# Substitutions in a minibinder against a Paenibacillus DUF2577 protein

The target is a DUF2577 domain-containing protein from Paenibacillus, and the sequence used here may be just one domain of it.

Target sequence: MLDVIKKAGIGAVEAGQPVQVQFGQVVSLQPLAVRLDQRLTLPSGALVVPESLAARVLAVGDSLILLRMQGGQSYVVLDRMVTP

Starting binder, an 89-residue minibinder: SLSKEYYEKLKNAEDPKEARRLAKLLIIAILMNLEYLSNKMIMKLLNIFFEVDRKGEISPKEKEKVLKLAEEAMKEVEEGMKAAEEANQ

Computed backbone of the complex, before any changes:
């Protein structure tokens, strides 16, 4: 887990694609999938999820704060945002 | 700022589980300004974030480790913001 984050961070700097904050919405739970926009839905294989969120009940429609790691192939889920 | 608010809350937190929760929120708040952080600092923040996440609570020593790193990171953010303002003049 940590090695993937480290490699993605180093690779993006070398390629000139910096780490970025992204926002997305949960669109599926089994498997986990997160939509960033109308044309991009991240599959579970692209997501790095903290153990505390994996132990929680996420719901379809939940908003997530993500980090797009350098290279754009991995996204770290940081937390769930509060929705009304 | 939100990161300064979480820093003070974490500093004053005595419950190890609440300290863990606040530590994660502090790190996230700092990462919202990652454009001003070196890649080395971003990796340090992510490493400690996942370390804290894996534990159900954090000790006073672990809390101090988070506070020290957060202080360094917030200083980088502040310095980066000042440099960006001077470049735009």

The site on the target includes mostly nonpolar strand residues, among them Val21, Phe23, Leu67, Val76 and Leu78, along with the acidic Asp79. Loops contribute Val19, Val48, Pro50, Met69 and Gln70, and a helix supplies Glu51 and Ser52. The binder meets this surface with its second and third helices.

All structures and binding outcomes here are computed, and none has been measured. Each variant is compared with its parent, the best design up to that point.

## 1. F49W

Binder Phe49, on helix 3, rests against target Pro50 and Leu78. Would dropping F49W from the panel mean missing a better binder?

Prediction: No, binding is expected to decline, so Phe49 stays. The variant cannot be placed reliably on the target, which leaves its contacts unknown. Tryptophan's double ring may be too bulky for this spot.

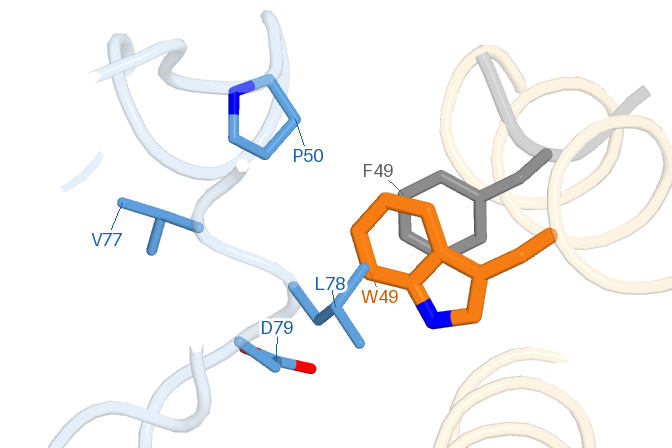
F49W is shown with the old side chain in gray, the new one in orange, and target Pro50, Val77, Leu78 and Asp79 in blue. Only one of the repeated predictions is pictured each time, with dashes for its possible hydrogen bonds; the description keeps to bonds found in a majority of the models.

## 2. R20Q

Binder Arg20, on helix 2, only grazes target Ser52. Does R20Q reduce affinity for the target?

Prediction: Yes, modelled affinity decreases, and the parent is kept. No dependable binding arrangement emerges, and so faint an original contact does not explain the loss.

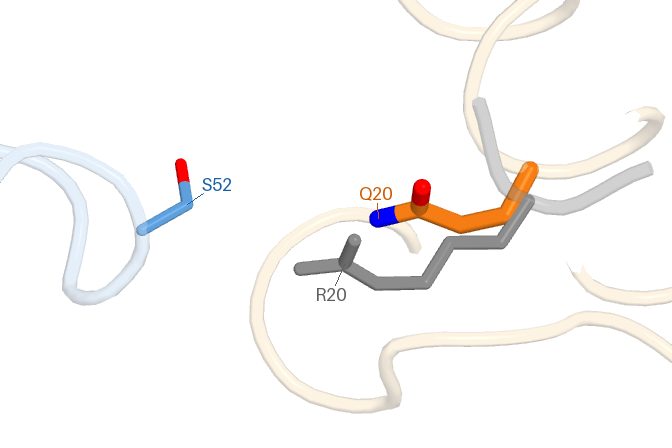
R20Q is shown beside target Ser52.

## 3. F50W

Binder Phe50, on helix 3, sits against target Val48, Pro50 and Val76. True or false: F50W makes a weaker binder.

Prediction: True, computed binding weakens, and Phe50 remains. The variant's position on the target is uncertain. This nonpolar patch may accommodate a phenyl ring more easily than a larger indole.

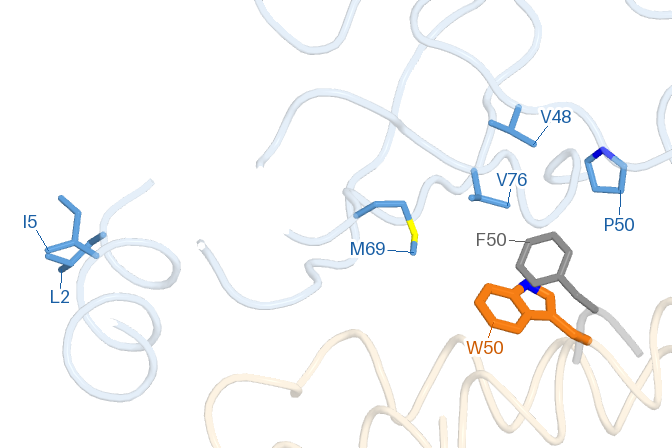
F50W appears with target residues including Val48, Pro50, Met69 and Val76.

## 4. F50L+D53N

One helical turn from Phe50 and its nonpolar patch, binder Asp53 touches target Pro50 and hydrogen-bonds to Ser52 and the Glu51 backbone. True or false: relative to the parent, F50L+D53N would favor binding.

Prediction: False, the pair is predicted to disfavor binding, and neither substitution is kept. There is no trustworthy complex to inspect. Leucine may fill the patch less fully, or neutral asparagine may accept weaker hydrogen bonds than aspartate; the two effects cannot be separated.

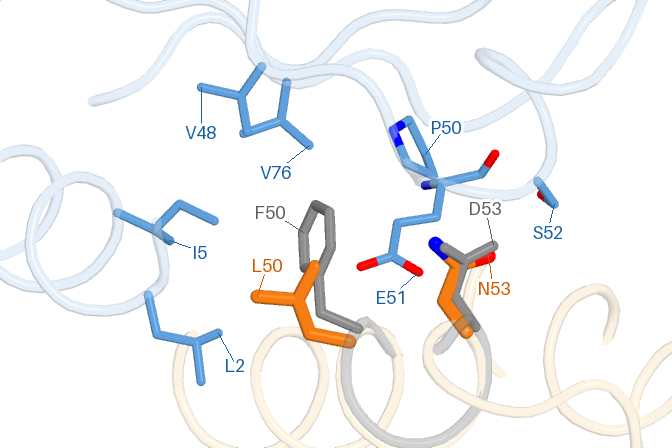
F50L+D53N is overlaid on the parent's pose near target Val48, Pro50, Glu51, Ser52 and Val76.

## 5. M32Q

Binder Met32, on helix 2, lies against target Val21 and Phe23. How does M32Q change affinity?

Prediction: It probably lowers it, so the parent stands. The new contacts are unresolved. Glutamine is close to methionine in length, but its amide would likely give up water without finding a partner among these nonpolar side chains.

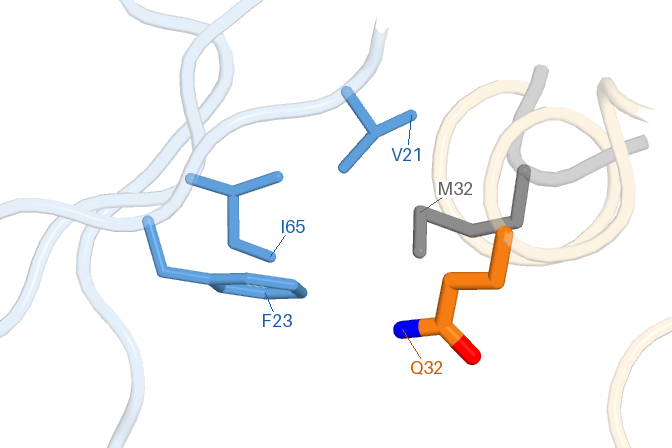
M32Q is shown with target Val21, Phe23 and Ile65.

## 6. R20K+D53V

Binder Arg20 brushes target Ser52, while binder Asp53 touches target Pro50 and hydrogen-bonds to Glu51 and Ser52. Does the R20K+D53V variant gain or lose affinity?

Prediction: It loses predicted affinity and is set aside. No clear binding mode is found. Valine's side chain cannot make aspartate's hydrogen bonds, a plausible cause, although the change at binder position 20 could also contribute.

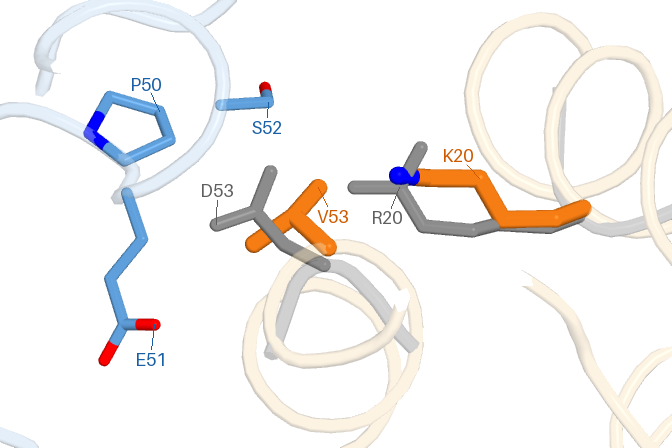
R20K+D53V is overlaid on the parent's pose beside target Pro50, Glu51 and Ser52.

## 7. L25K+M32F

On helix 2, binder Leu25 just reaches target Asp79, and binder Met32 contacts target Val21 and Phe23. Would leaving out L25K+M32F mean missing a better binder?

Prediction: Yes, it is modelled to bind better and becomes the parent. Binder Lys25 forms a salt bridge with target Asp79. Binder Phe32 keeps both of methionine's partners and adds target Ile65. Charge pairing and broader nonpolar packing may both help, but this variant cannot divide the credit.

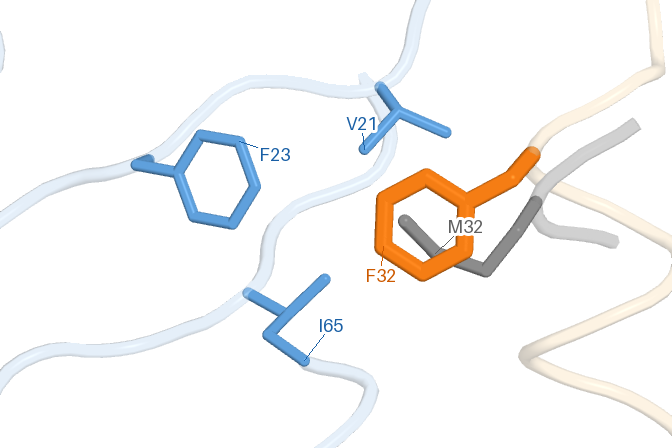
M32F is shown with target Val21, Phe23 and Ile65.

## 8. N39Y

In the current parent, binder Asn39 on helix 3 makes only glancing contact with target Glu14 and Gln70. Does N39Y reduce affinity?

Prediction: No, computed affinity increases, and Tyr39 is carried forward. It packs against target Val19, suggesting that its ring reaches a nonpolar surface that the short, polar asparagine leaves unused.

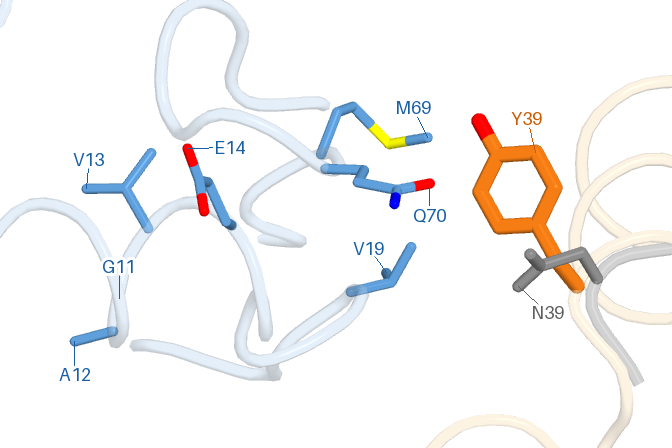
N39Y appears with target residues including Glu14, Val19, Met69 and Gln70.

## 9. L46F

Binder Leu46, on helix 3, nestles against target Leu67 and Met69. True or false: L46F weakens binding.

Prediction: True, predicted binding is far weaker, so Leu46 stays. The variant has no reliable placement. Phenylalanine is also hydrophobic, so the likely problem is shape: a broad, rigid ring may crowd a space that fits leucine.

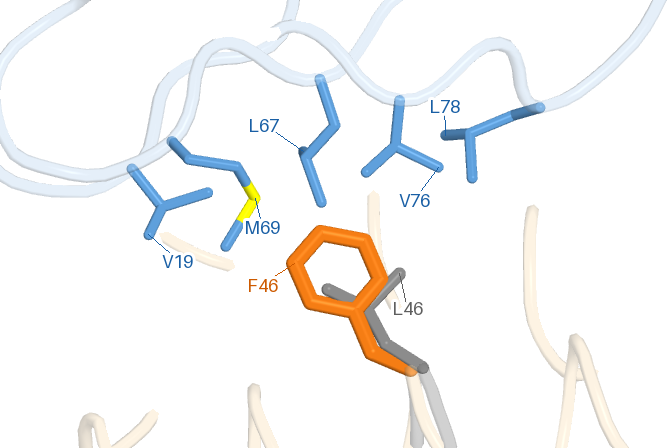
L46F is overlaid on the parent's pose near target Val19, Leu67, Met69, Val76 and Leu78.

## 10. F50W

The parent now carries L25K+M32F+N39Y, and its Phe50 still contacts target Val48, Pro50 and Val76. True or false: in this background, F50W would favor binding.

Prediction: False, it is expected to disfavor binding strongly and is discarded. Again the complex is too uncertain to read. A loss in both backgrounds supports the idea that this patch lacks room for tryptophan.

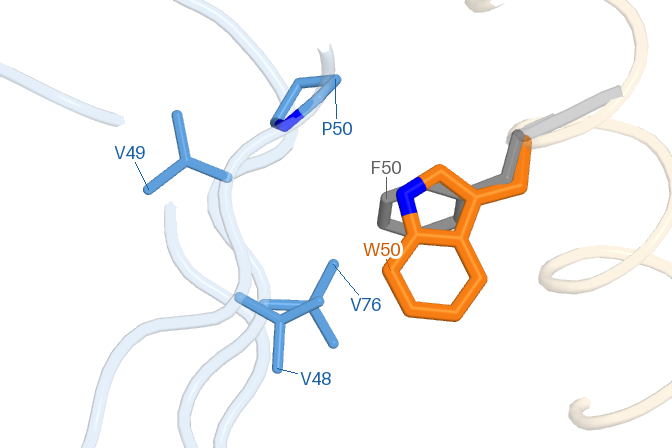
F50W is overlaid on the parent's pose beside target Val48, Val49, Pro50 and Val76.

## 11. K25M+Y39D

Binder Lys25 pairs with target Asp79, and binder Tyr39 leans on target Val19. How does K25M+Y39D change affinity?

Prediction: It sharply lowers modelled affinity, and the parent is retained. No contacts can be assigned with confidence. Methionine cannot form the salt bridge, and aspartate would bring a charge toward a nonpolar valine, so either or both could be responsible.

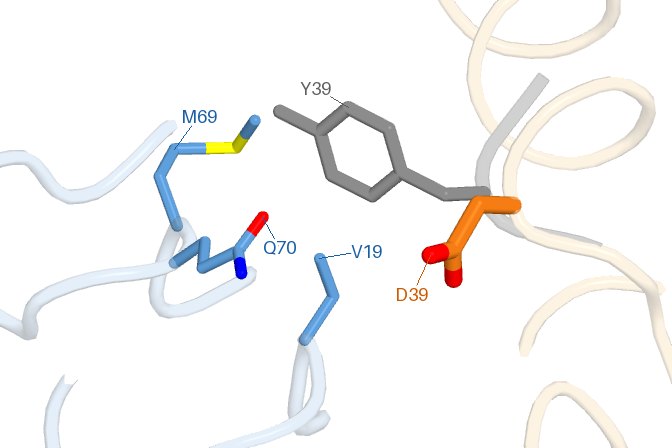
Y39D is shown with target Val19, Met69 and Gln70.

## 12. K25T

Here the only residue changed is binder Lys25, the salt-bridge partner of target Asp79. Does the K25T variant gain or lose affinity?

Prediction: It loses computed affinity, so Lys25 stays. Binder Thr25 makes no lasting contact with the target, and binder Phe49 also loses its contact with target Pro50. This suggests that lysine's reach and positive charge matter in their own right.

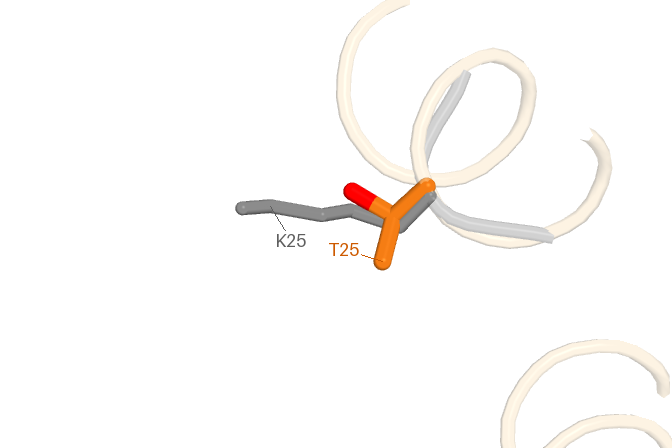
K25T is shown with the parent overlaid on the variant's pose and no target residue near enough to draw.

## 13. Y39L

Binder Tyr39 rests on Val19 in a target loop. Would dropping Y39L mean overlooking a better binder?

Prediction: No, predicted binding declines, and Tyr39 is kept. Binder Leu39 only skims target Val19 and Gln70. Being hydrophobic seems insufficient here, and tyrosine's length or flat ring may be what secures the contact.

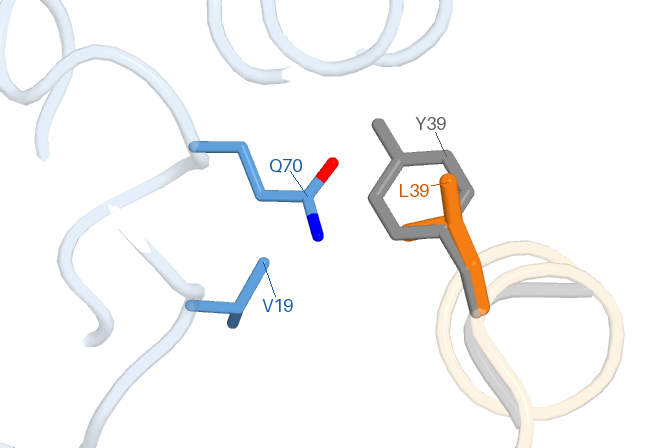
Y39L is shown near target Val19 and Gln70, with the parent overlaid on the variant's pose.

## 14. I28R+D53L

Binder Ile28, on helix 2, presses against target Leu78 and Asp79. Binder Asp53 touches target Pro50 and hydrogen-bonds to the backbone of Glu51 and Ser52 and to the Ser52 side chain. Does I28R+D53L reduce affinity?

Prediction: Yes, expected affinity falls steeply, and both substitutions are rejected. No convincing complex emerges. Arginine might pair with target Asp79 but could also bury charge against Leu78, while leucine gives up aspartate's hydrogen bonds. Neither change can be blamed alone.

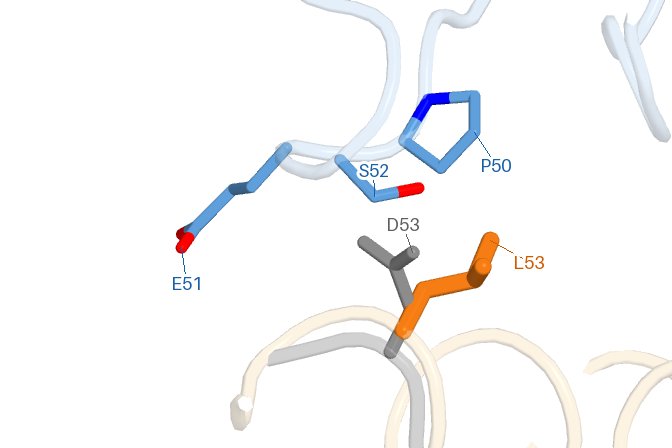
D53L is overlaid on the parent's pose beside target Pro50, Glu51 and Ser52.

## 15. L34K

Binder Leu34, on helix 2, contacts target Val19 and Gln20. True or false: L34K makes a weaker binder.

Prediction: True, modelled binding is much weaker, and the parent stands. Where the variant sits is unclear. Lysine's charged tip may be costly to accommodate beside target Val19, since neither of leucine's partners offers an opposite charge.

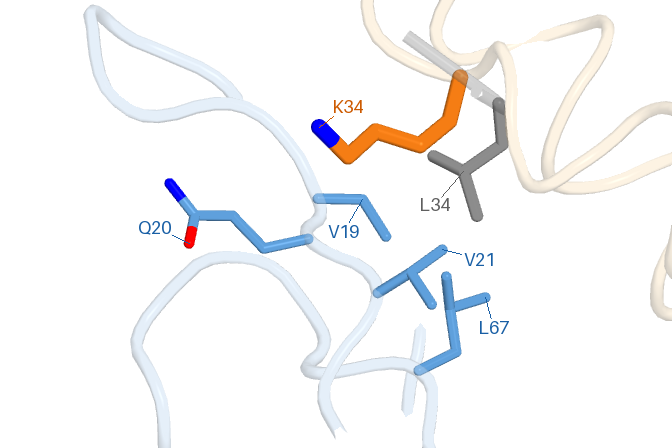
L34K is shown with target Val19, Gln20, Val21 and Leu67.

## 16. L34A

The same binder Leu34, lying against target Val19 and Gln20, now becomes alanine. True or false: relative to the parent, L34A would favor binding.

Prediction: True, computed binding improves, and this variant becomes the parent. Binder Ala34 still touches target Val19 but no longer Gln20, and binder Leu31 gains a contact with target Leu67. A small nonpolar side chain may let helix 2 settle closer, which lysine's length and charge would hinder.

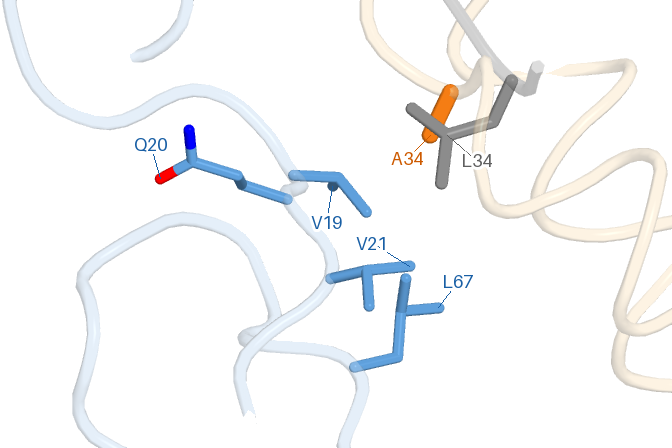
L34A is shown with target Val19, Gln20, Val21 and Leu67.

## 17. Y7F+L31F

Binder Tyr7, on helix 1, has no consistent target contact, while binder Leu31, on helix 2, meets target Leu67 and Leu78. How does Y7F+L31F change affinity?

Prediction: It probably leaves it about the same, so the parent is kept. Binder Phe7 likewise has no steady partner, and Phe31 meets the same two target leucines. Binder Leu46 gains target Val76 while binder Phe32 loses target Ile65, changes that may offset each other.

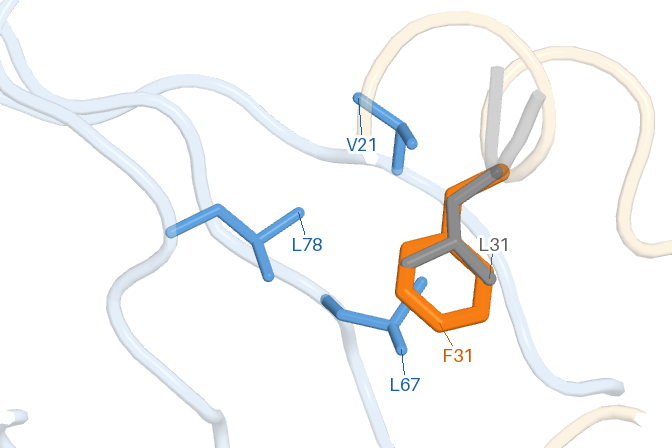
L31F is shown with target Val21, Leu67 and Leu78.

## The resulting design

The best design overall is variant 16, which carries L25K+M32F+L34A+N39Y. It is predicted to bind far better than the starting design, and its interface is modelled with confidence.

Final sequence: SLSKEYYEKLKNAEDPKEARRLAKKLIIAILFNAEYLSYKMIMKLLNIFFEVDRKGEISPKEKEKVLKLAEEAMKEVEEGMKAAEEANQ

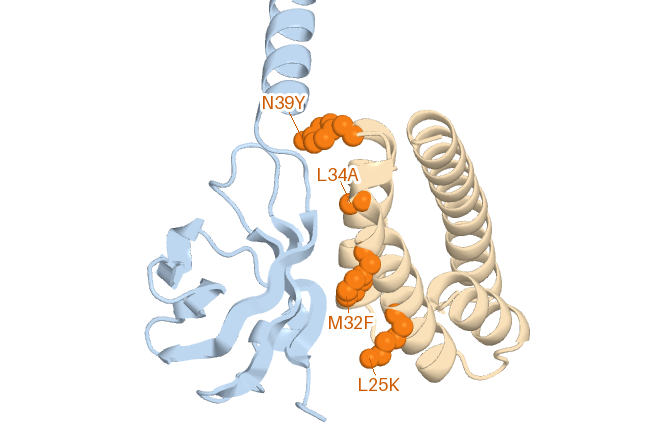
The whole final complex is shown with the target in pale blue, the binder in pale orange, and side chains that differ from the start as orange spheres.

## What this target wants from a binder

The predictions favor a closely fitted nonpolar face with specific polar partners alongside it. On helix 2, binder Ile28 and Leu31 cover target Leu78, with Leu31 also reaching target Leu67, and binder Phe32 spans target Val21, Phe23 and Ile65. Binder position 34 does best with a small alanine against target Val19, whereas position 31 appears to tolerate phenylalanine.

On helix 3, the favored residues are Leu46 against target Leu67 and Met69, Phe49 against target Leu78, and Phe50 against target Val48, Pro50 and Val76. Tyrosine is preferred at binder position 39, though its partner shifts: in the final complex it rests on target Gln70, while binder Ile42 contacts target Val19.

Among polar contacts, the predictions favor binder Lys25 opposite target Asp79. Binder Asp53 hydrogen-bonds to target Glu51 and Ser52, and binder Lys24 also bonds to that serine. Asp53 looks worth keeping, although it is only ever replaced alongside another substitution, and so does binder Arg20, for reasons the contacts do not reveal.

On the binder, the predictions argue against tryptophan at 49 or 50, phenylalanine at 46, glutamine at 32, lysine at 34, and the shorter threonine at 25 or leucine at 39. Added bulk seems to help only where the target leaves room for it.